# Substitutions in a minibinder against PilZ

The binder covered a patch of strands and loops on the pilus assembly protein PilZ from Bradyrhizobium, where hydrophobic side chains lay alongside small polar residues and several arginines. All structures and binding effects described here were computed, not measured.

Target sequence: MKSGSIEFNGRTIACLIRNQSATGASLEVVGAMGIPTQFTLLIVADRLRCGCTVIWRTERLIGVKFH

Starting binder, 83 residues: MTFEEIKEEVEKLFEEAEENRENSLIKLSELSIEEVDGSVLVRLSAEMDGKKVYSFGKIPLEEVEPGNVLFRLSEKALDLMSQ

Folding the sequences together gives this model.
Amino acid sequence: MKSGSIEFNGRTIACLIRNQSATGASLEVVGAMGIPTQFTLLIVADRLRCGCTVIWRTERLIGVKFH
Amino acid sequence: MTFEEIKEEVEKLFEEAEENRENSLIKLSELSIEEVDGSVLVRLSAEMDGKKVYSFGKIPLEEVEPGNVLFRLSEKALDLMSQ
């Protein structure tokens, strides 16, 4: 599992990247419902920023597709 | 995790995702999950922009993680829709 940072509207929220592929990821985060449908994900260890669209969300998990 | 624990968690995550579809790219439905010969057999349907596909997975019980099931099957569904 990797550390991530969800960035939108000048805000940042920490998350855990539980699963990742070349095309998407699943993110564990507190307050998943308050995160917009599009955001930037910083993958901390890789120093990589990815544009993301929410595919599905639960109360604690967000599935995303990378742009 | 036992199969029963996996089934409960996958069903919970799926219900939450189904309930929160309004701000999501795809609509998930028709979850089916079974244990067959030490593996978990999972099926769901996904719909986007009028296209509906079925996504399947068979995962050894000792390798299955509930959040990964939803992630994997939804990714496969998106791949199918792009064909």

Residues of PilZ are marked as the target's; all others belong to the binder.

## The two helices and their neighboring loops

For this binder, phenylalanine in place of Leu13, lysine in place of Glu16, leucine in place of Ile26 and glycine in place of Glu75 were predicted to hinder binding greatly. In the first helix, Leu13 had rested on target Thr58 and Leu61, and Glu16 on target Thr58 and Glu59. In the second, Glu75 had hydrogen-bonded to target Ser21, Thr23 and Gly24, using a side chain that glycine lacks. The mutant could not be placed reliably.

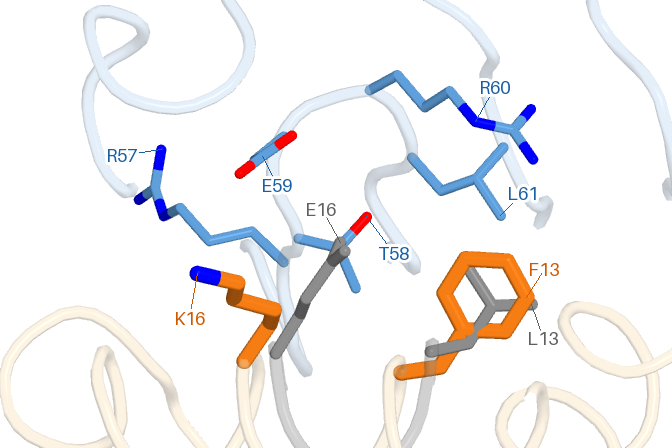
Lysine in place of Glu16 and phenylalanine in place of Leu13 near target Arg57 to Leu61, with old side chains gray, new ones orange and target residues blue. Only one of the repeated predictions is pictured each time, with dashes for its possible hydrogen bonds; the description keeps to bonds found in a majority of the models.

With the starting design as the baseline, leucine in place of Glu9, lysine in place of Leu70, proline in place of Phe71 and methionine in place of Leu78 sharply lowered predicted affinity. Glu9 had paired with target Arg60, Leu70 had touched target Trp56, and Phe71 had covered target Asn19 to Ser21 and Gly24 to Ser26. No dependable complex emerged; proline removed that broad ring and may have distorted the second helix.

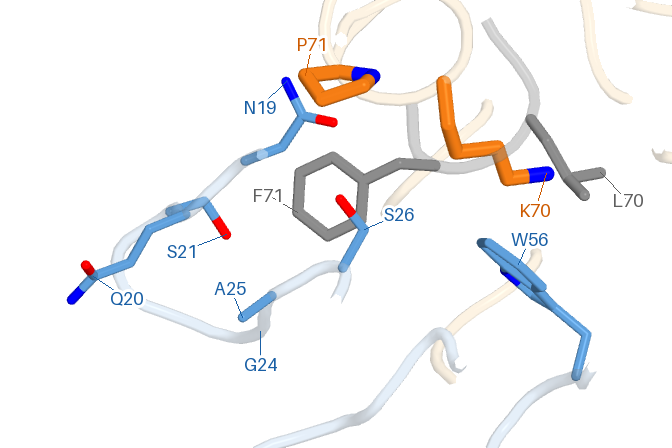
Proline in place of Phe71 and lysine in place of Leu70, overlaid on the earlier pose near target Asn19, Ser26 and Trp56.

In the mutant with alanine in place of Val42, aspartate in place of Glu65, valine in place of Leu70 and glutamate in place of Asp79, the modelled interaction was greatly weakened. Its geometry was uncertain. Val42 and Asp79 had made no lasting target contact, while shorter side chains at 65 and 70 might have reached target Arg18 and Trp56 less well.

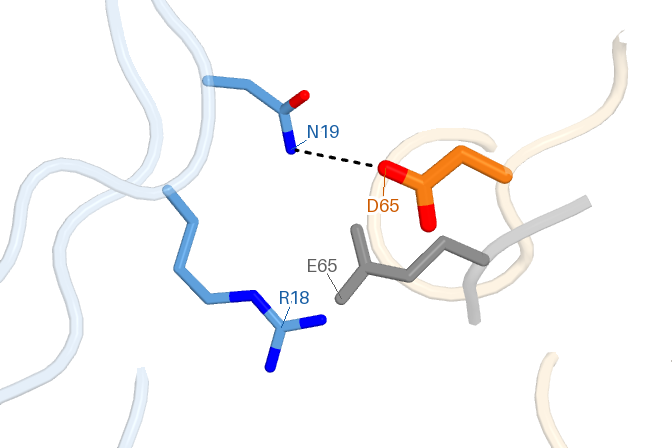
Aspartate in place of Glu65, beside target Arg18 and Asn19.

Once glutamine in place of Leu13, isoleucine in place of Leu25, tyrosine in place of Gly67 and tryptophan in place of Leu70 were introduced, the computed interaction weakened severely. Gly67 had only grazed target Asn19 and Leu61. Large rings at 67 and 70 may have crowded the interface, though no trustworthy structure showed this.

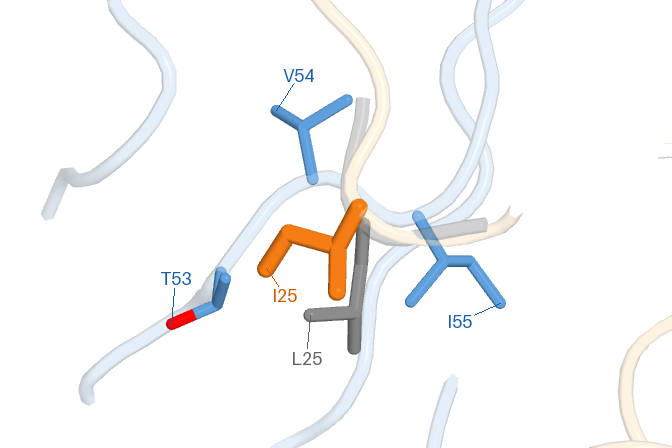
Isoleucine in place of Leu25, beside target Thr53, Val54 and Ile55.

Introducing leucine in place of Glu16, tryptophan in place of Glu65, alanine in place of Gly67 and tyrosine in place of Leu70 greatly lowered expected affinity. The binding mode was unresolved, but the mutant lacked the carboxylates that had engaged target Arg18 and the backbone of target Glu59.

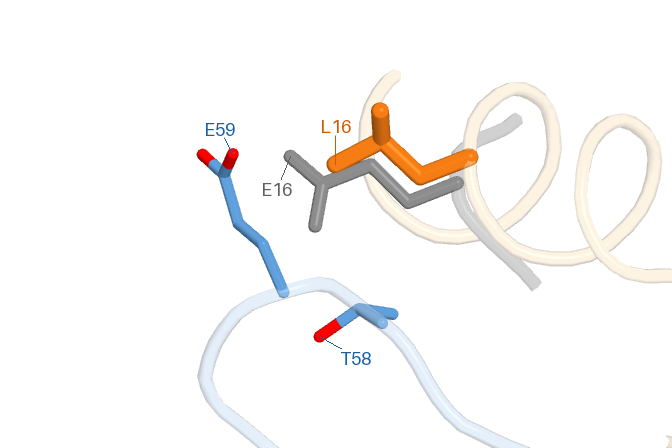
Leucine in place of Glu16, beside target Thr58 and Glu59.

For this binder, serine in place of both Leu13 and Ile26, aspartate in place of Ala17 and isoleucine in place of Gly67 were predicted to hinder binding severely. No clear arrangement resulted. The small, polar serines probably gave up hydrophobic packing against target Leu61 and Ile55.

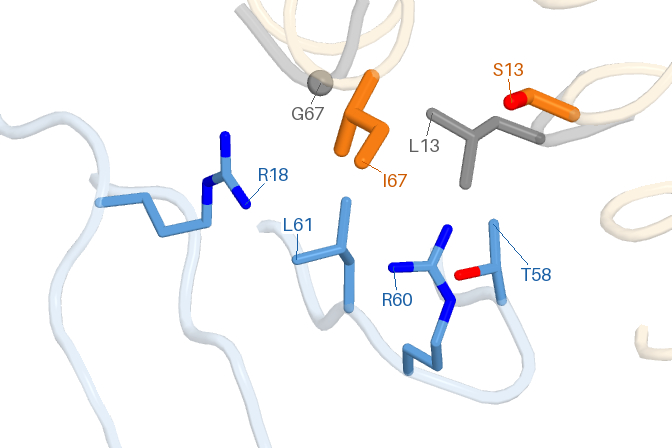
Isoleucine in place of Gly67 and serine in place of Leu13, near target Arg18, Thr58, Arg60 and Leu61.

## The second helix and target Arg18 to Ser26

Against the starting design, still the best so far, phenylalanine in place of Leu25, leucine in place of Phe71, histidine in place of Glu75 and glutamate in place of Asp79 steeply lowered predicted affinity. Placement was unreliable. The flat ring at 71 and the hydrogen-bond acceptor at 75 may have suited the target's small residues better than their replacements did.

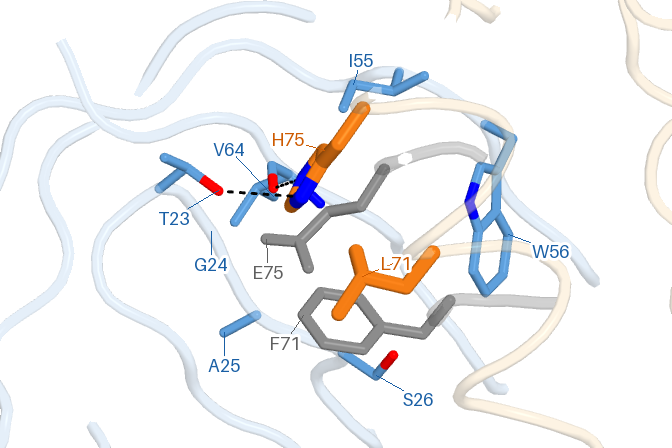
Leucine in place of Phe71 and histidine in place of Glu75, near target Thr23 to Ser26 and Trp56.

In the mutant with methionine in place of Ala17, threonine in place of Arg21 and aspartate in place of both Gly67 and Asn68, the modelled interaction was greatly strengthened. Met17 packed against target Trp56, which alanine had only brushed, and Asp67 formed a salt bridge with target Arg18. Asp68 still touched target Asn19 but lost the hydrogen bond, while position 21 stayed out of steady contact. Leu13 and Leu70 lost packing as Phe71 reached target Trp56. Better hydrophobic filling and charge pairing plausibly contributed, though no substitution was isolated. All four were carried forward.

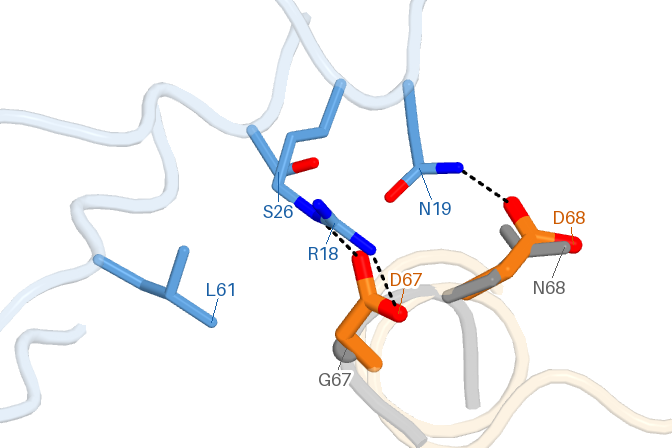
Aspartate in place of Gly67 and Asn68, near target Arg18, Asn19, Ser26 and Leu61.

Once phenylalanine in place of Met17, glutamine in place of Asn20, glutamate in place of Arg72 and aspartate in place of Glu75 were introduced into that design, the computed interaction weakened. Positions 17 and 20 still met target Trp56 and Met33. However, Glu72 lost arginine's hydrogen bond to the backbone of target Gln20, and the shorter Asp75 held target Ser21 and Thr23 but not Gly24. Three more hydrogen bonds disappeared elsewhere, and Glu19 approached the like-charged target Glu59, suggesting a poorer polar fit.

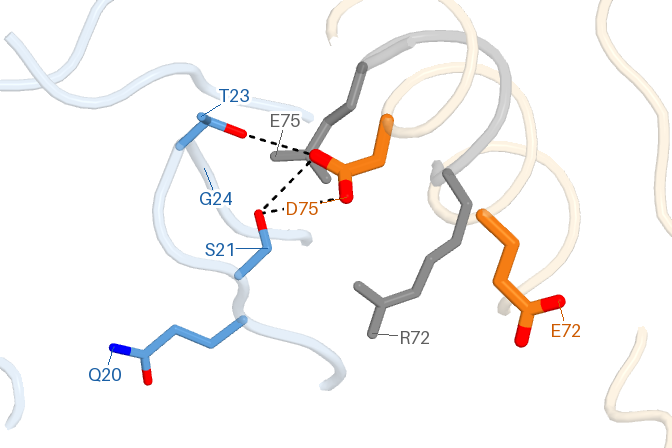
Aspartate in place of Glu75 and glutamate in place of Arg72, beside target Gln20, Ser21, Thr23 and Gly24.

Introducing phenylalanine in place of Leu13, methionine in place of Arg72 and lysine in place of Glu75 into the best design so far greatly lowered expected affinity. No credible complex was obtained. Lysine's side chain cannot accept hydrogen bonds as Glu75 had, and methionine cannot donate one as Arg72 had, which may explain the decline.

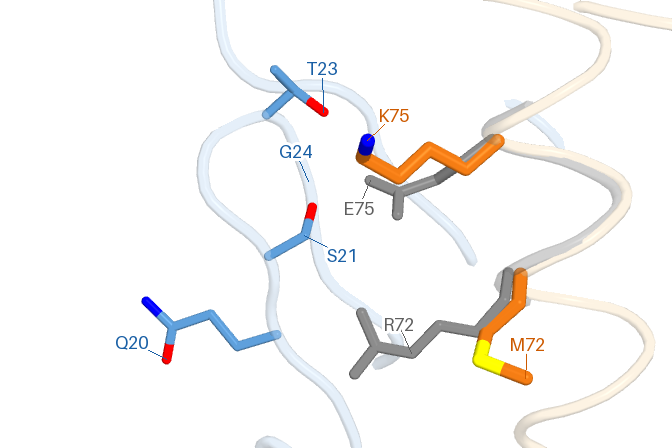
Lysine in place of Glu75 and methionine in place of Arg72, overlaid on the earlier pose near target Gln20, Ser21 and Thr23.

For this binder, glutamate in place of Leu25, lysine in place of Glu65, tyrosine in place of Asp67 and threonine in place of Ser74 were predicted to hinder binding greatly. The new contacts could not be determined. Removing the Asp67 salt bridge while adding a positive charge nearby probably suited target Arg18 poorly.

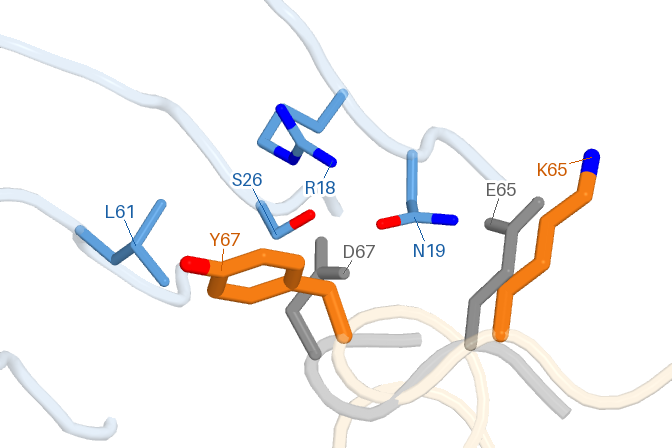
Tyrosine in place of Asp67 and lysine in place of Glu65, near target Arg18 and Asn19.

## Along target Thr53 to Lys65

With the best design so far as the baseline, tyrosine in place of Leu13, aspartate in place of Glu16 and asparagine in place of Asp68 sharply lowered predicted affinity. The mutant found no well-defined position. Asp16 may have fallen short of the backbone of target Glu59, and restoring Asn68 removed a negative charge facing a basic surface.

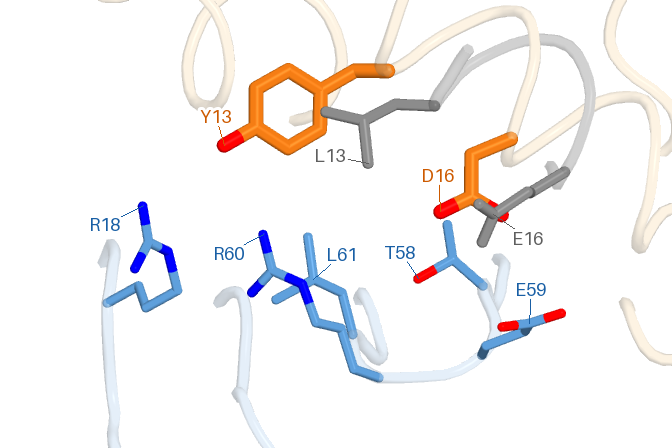
Aspartate in place of Glu16 and tyrosine in place of Leu13, near target Thr58 to Leu61.

In the mutant with aspartate in place of both Glu16 and Phe71, phenylalanine in place of Leu25 and proline in place of Leu28, the modelled interaction was severely weakened. Leu28 and Phe71 had both leaned on target Trp56. Putting a charge where the ring had lain was likely costly, although the resulting structure was too uncertain to interpret.

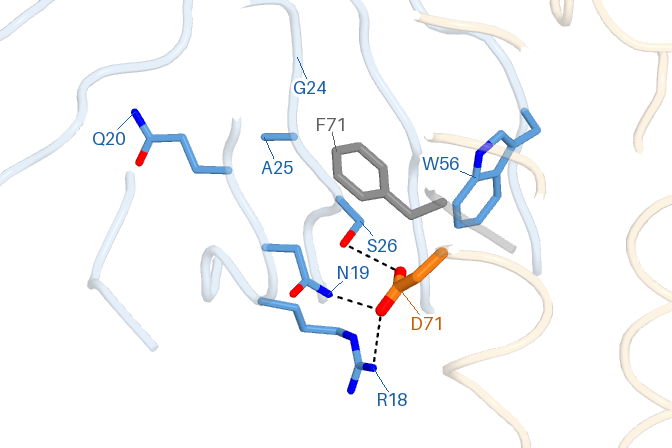
Aspartate in place of Phe71, near target Asn19, Gly24 to Ser26 and Trp56.

Once asparagine in place of both Leu28 and Asp49 and leucine in place of Met81 were introduced, the computed interaction strengthened. Loop residue 28 let go of target Trp56, and positions 49 and 81 had no persistent target contact before or after. Leu13 regained target Thr58 and Leu61, and Leu25 reached target Thr53, but Asp67, Asp68 and Phe71 each lost a contact. These exchanges did not clearly explain the gain. The mutant became the best design so far.

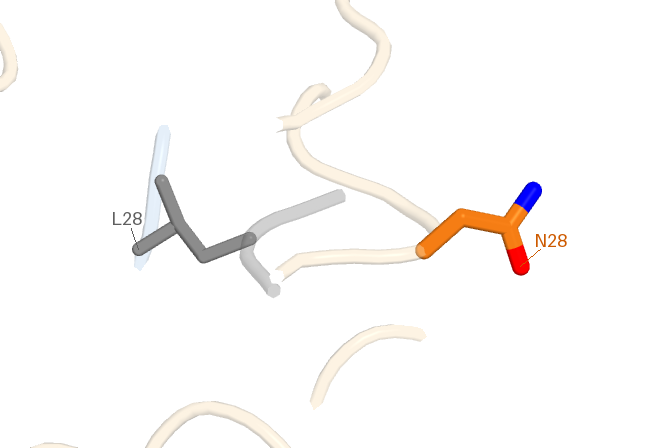
Asparagine in place of Leu28, with the old binder overlaid on the new pose and no target residue near enough to draw.

Introducing glutamate in place of both Leu25 and Leu80, methionine in place of Ile26 and aspartate in place of Glu65 raised expected affinity. Loop residues 25 and 26 kept their backbone hydrogen bonds to the target strand at Val54 and Ile55. Glu25 added a salt bridge with target Lys65, and Asp65 formed one with target Arg18, which Glu65 had by then only skimmed. Glu80 made no steady contact. Charge pairing was a likely contributor, though Glu25 and Asp65 had each appeared in a much poorer mutant, so context seemed to matter. All four substitutions were kept.

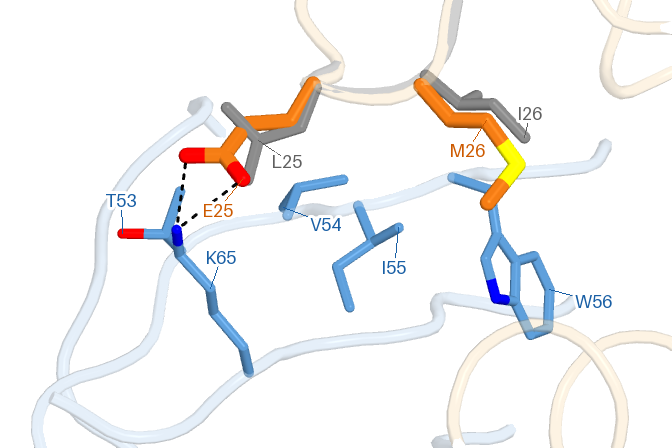
Glutamate in place of Leu25 and methionine in place of Ile26, beside target Thr53 to Trp56 and Lys65.

For this binder, phenylalanine in place of Ser24, methionine in place of Leu70 and asparagine in place of Leu78 were predicted to hinder binding greatly. Leu70 had lain against target Trp56, and Leu78 against target Ile55 and Lys65. No convincing pose remained; polar asparagine may have undone hydrophobic packing, and phenylalanine may have crowded the target strand.

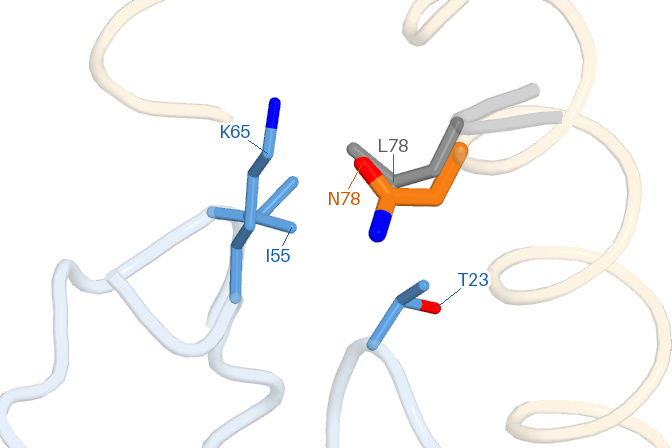
Asparagine in place of Leu78, near target Thr23, Ile55 and Lys65.

## The whole interface

The best design overall came from the fifteenth mutant, which also carried the substitutions of the eighth and fourteenth. It was predicted to bind far better than the start, with a confidently modelled interface.

Final binder: MTFEEIKEEVEKLFEEMEENTENSEMKNSELSIEEVDGSVLVRLSAEMNGKKVYSFGKIPLEEVDPDDVLFRLSEKALDELSQ

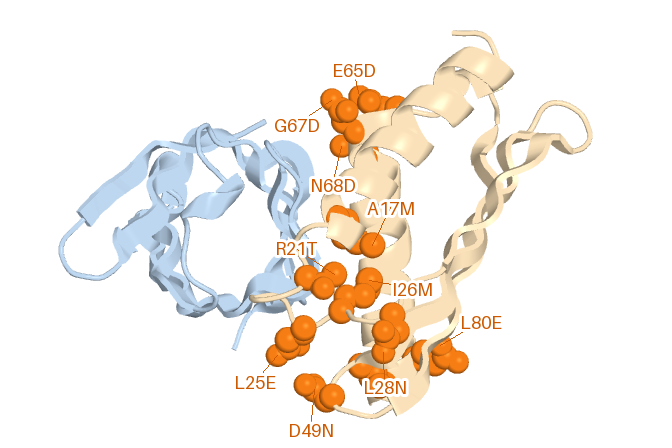
The final complex, with the target pale blue, the binder pale orange and side chains that differ from the start as orange spheres.

The predictions favored hydrophobic side chains over the target's strands: Met17 and Leu70 on target Trp56; Met26, Met48 and Leu78 on target Ile55; and Leu13 on target Leu61. They also favored an aromatic ring at 71 over target Gly24 to Ser26, backbone pairing through positions 25 and 26, and glutamates at 16 and 75 to hydrogen-bond with the target's loops. Acids met the target's basic residues, with Glu25 at target Lys65, Asp65 and Asp68 at target Arg18, and Asp67 ending up at target Arg60.

The predictions disfavored mutants that replaced Leu13, Glu16, Leu70, Phe71, Glu75 or Leu78, or put a bulky residue at 67. Because substitutions always came in groups, these cautions applied to combinations and did not establish any single residue as essential.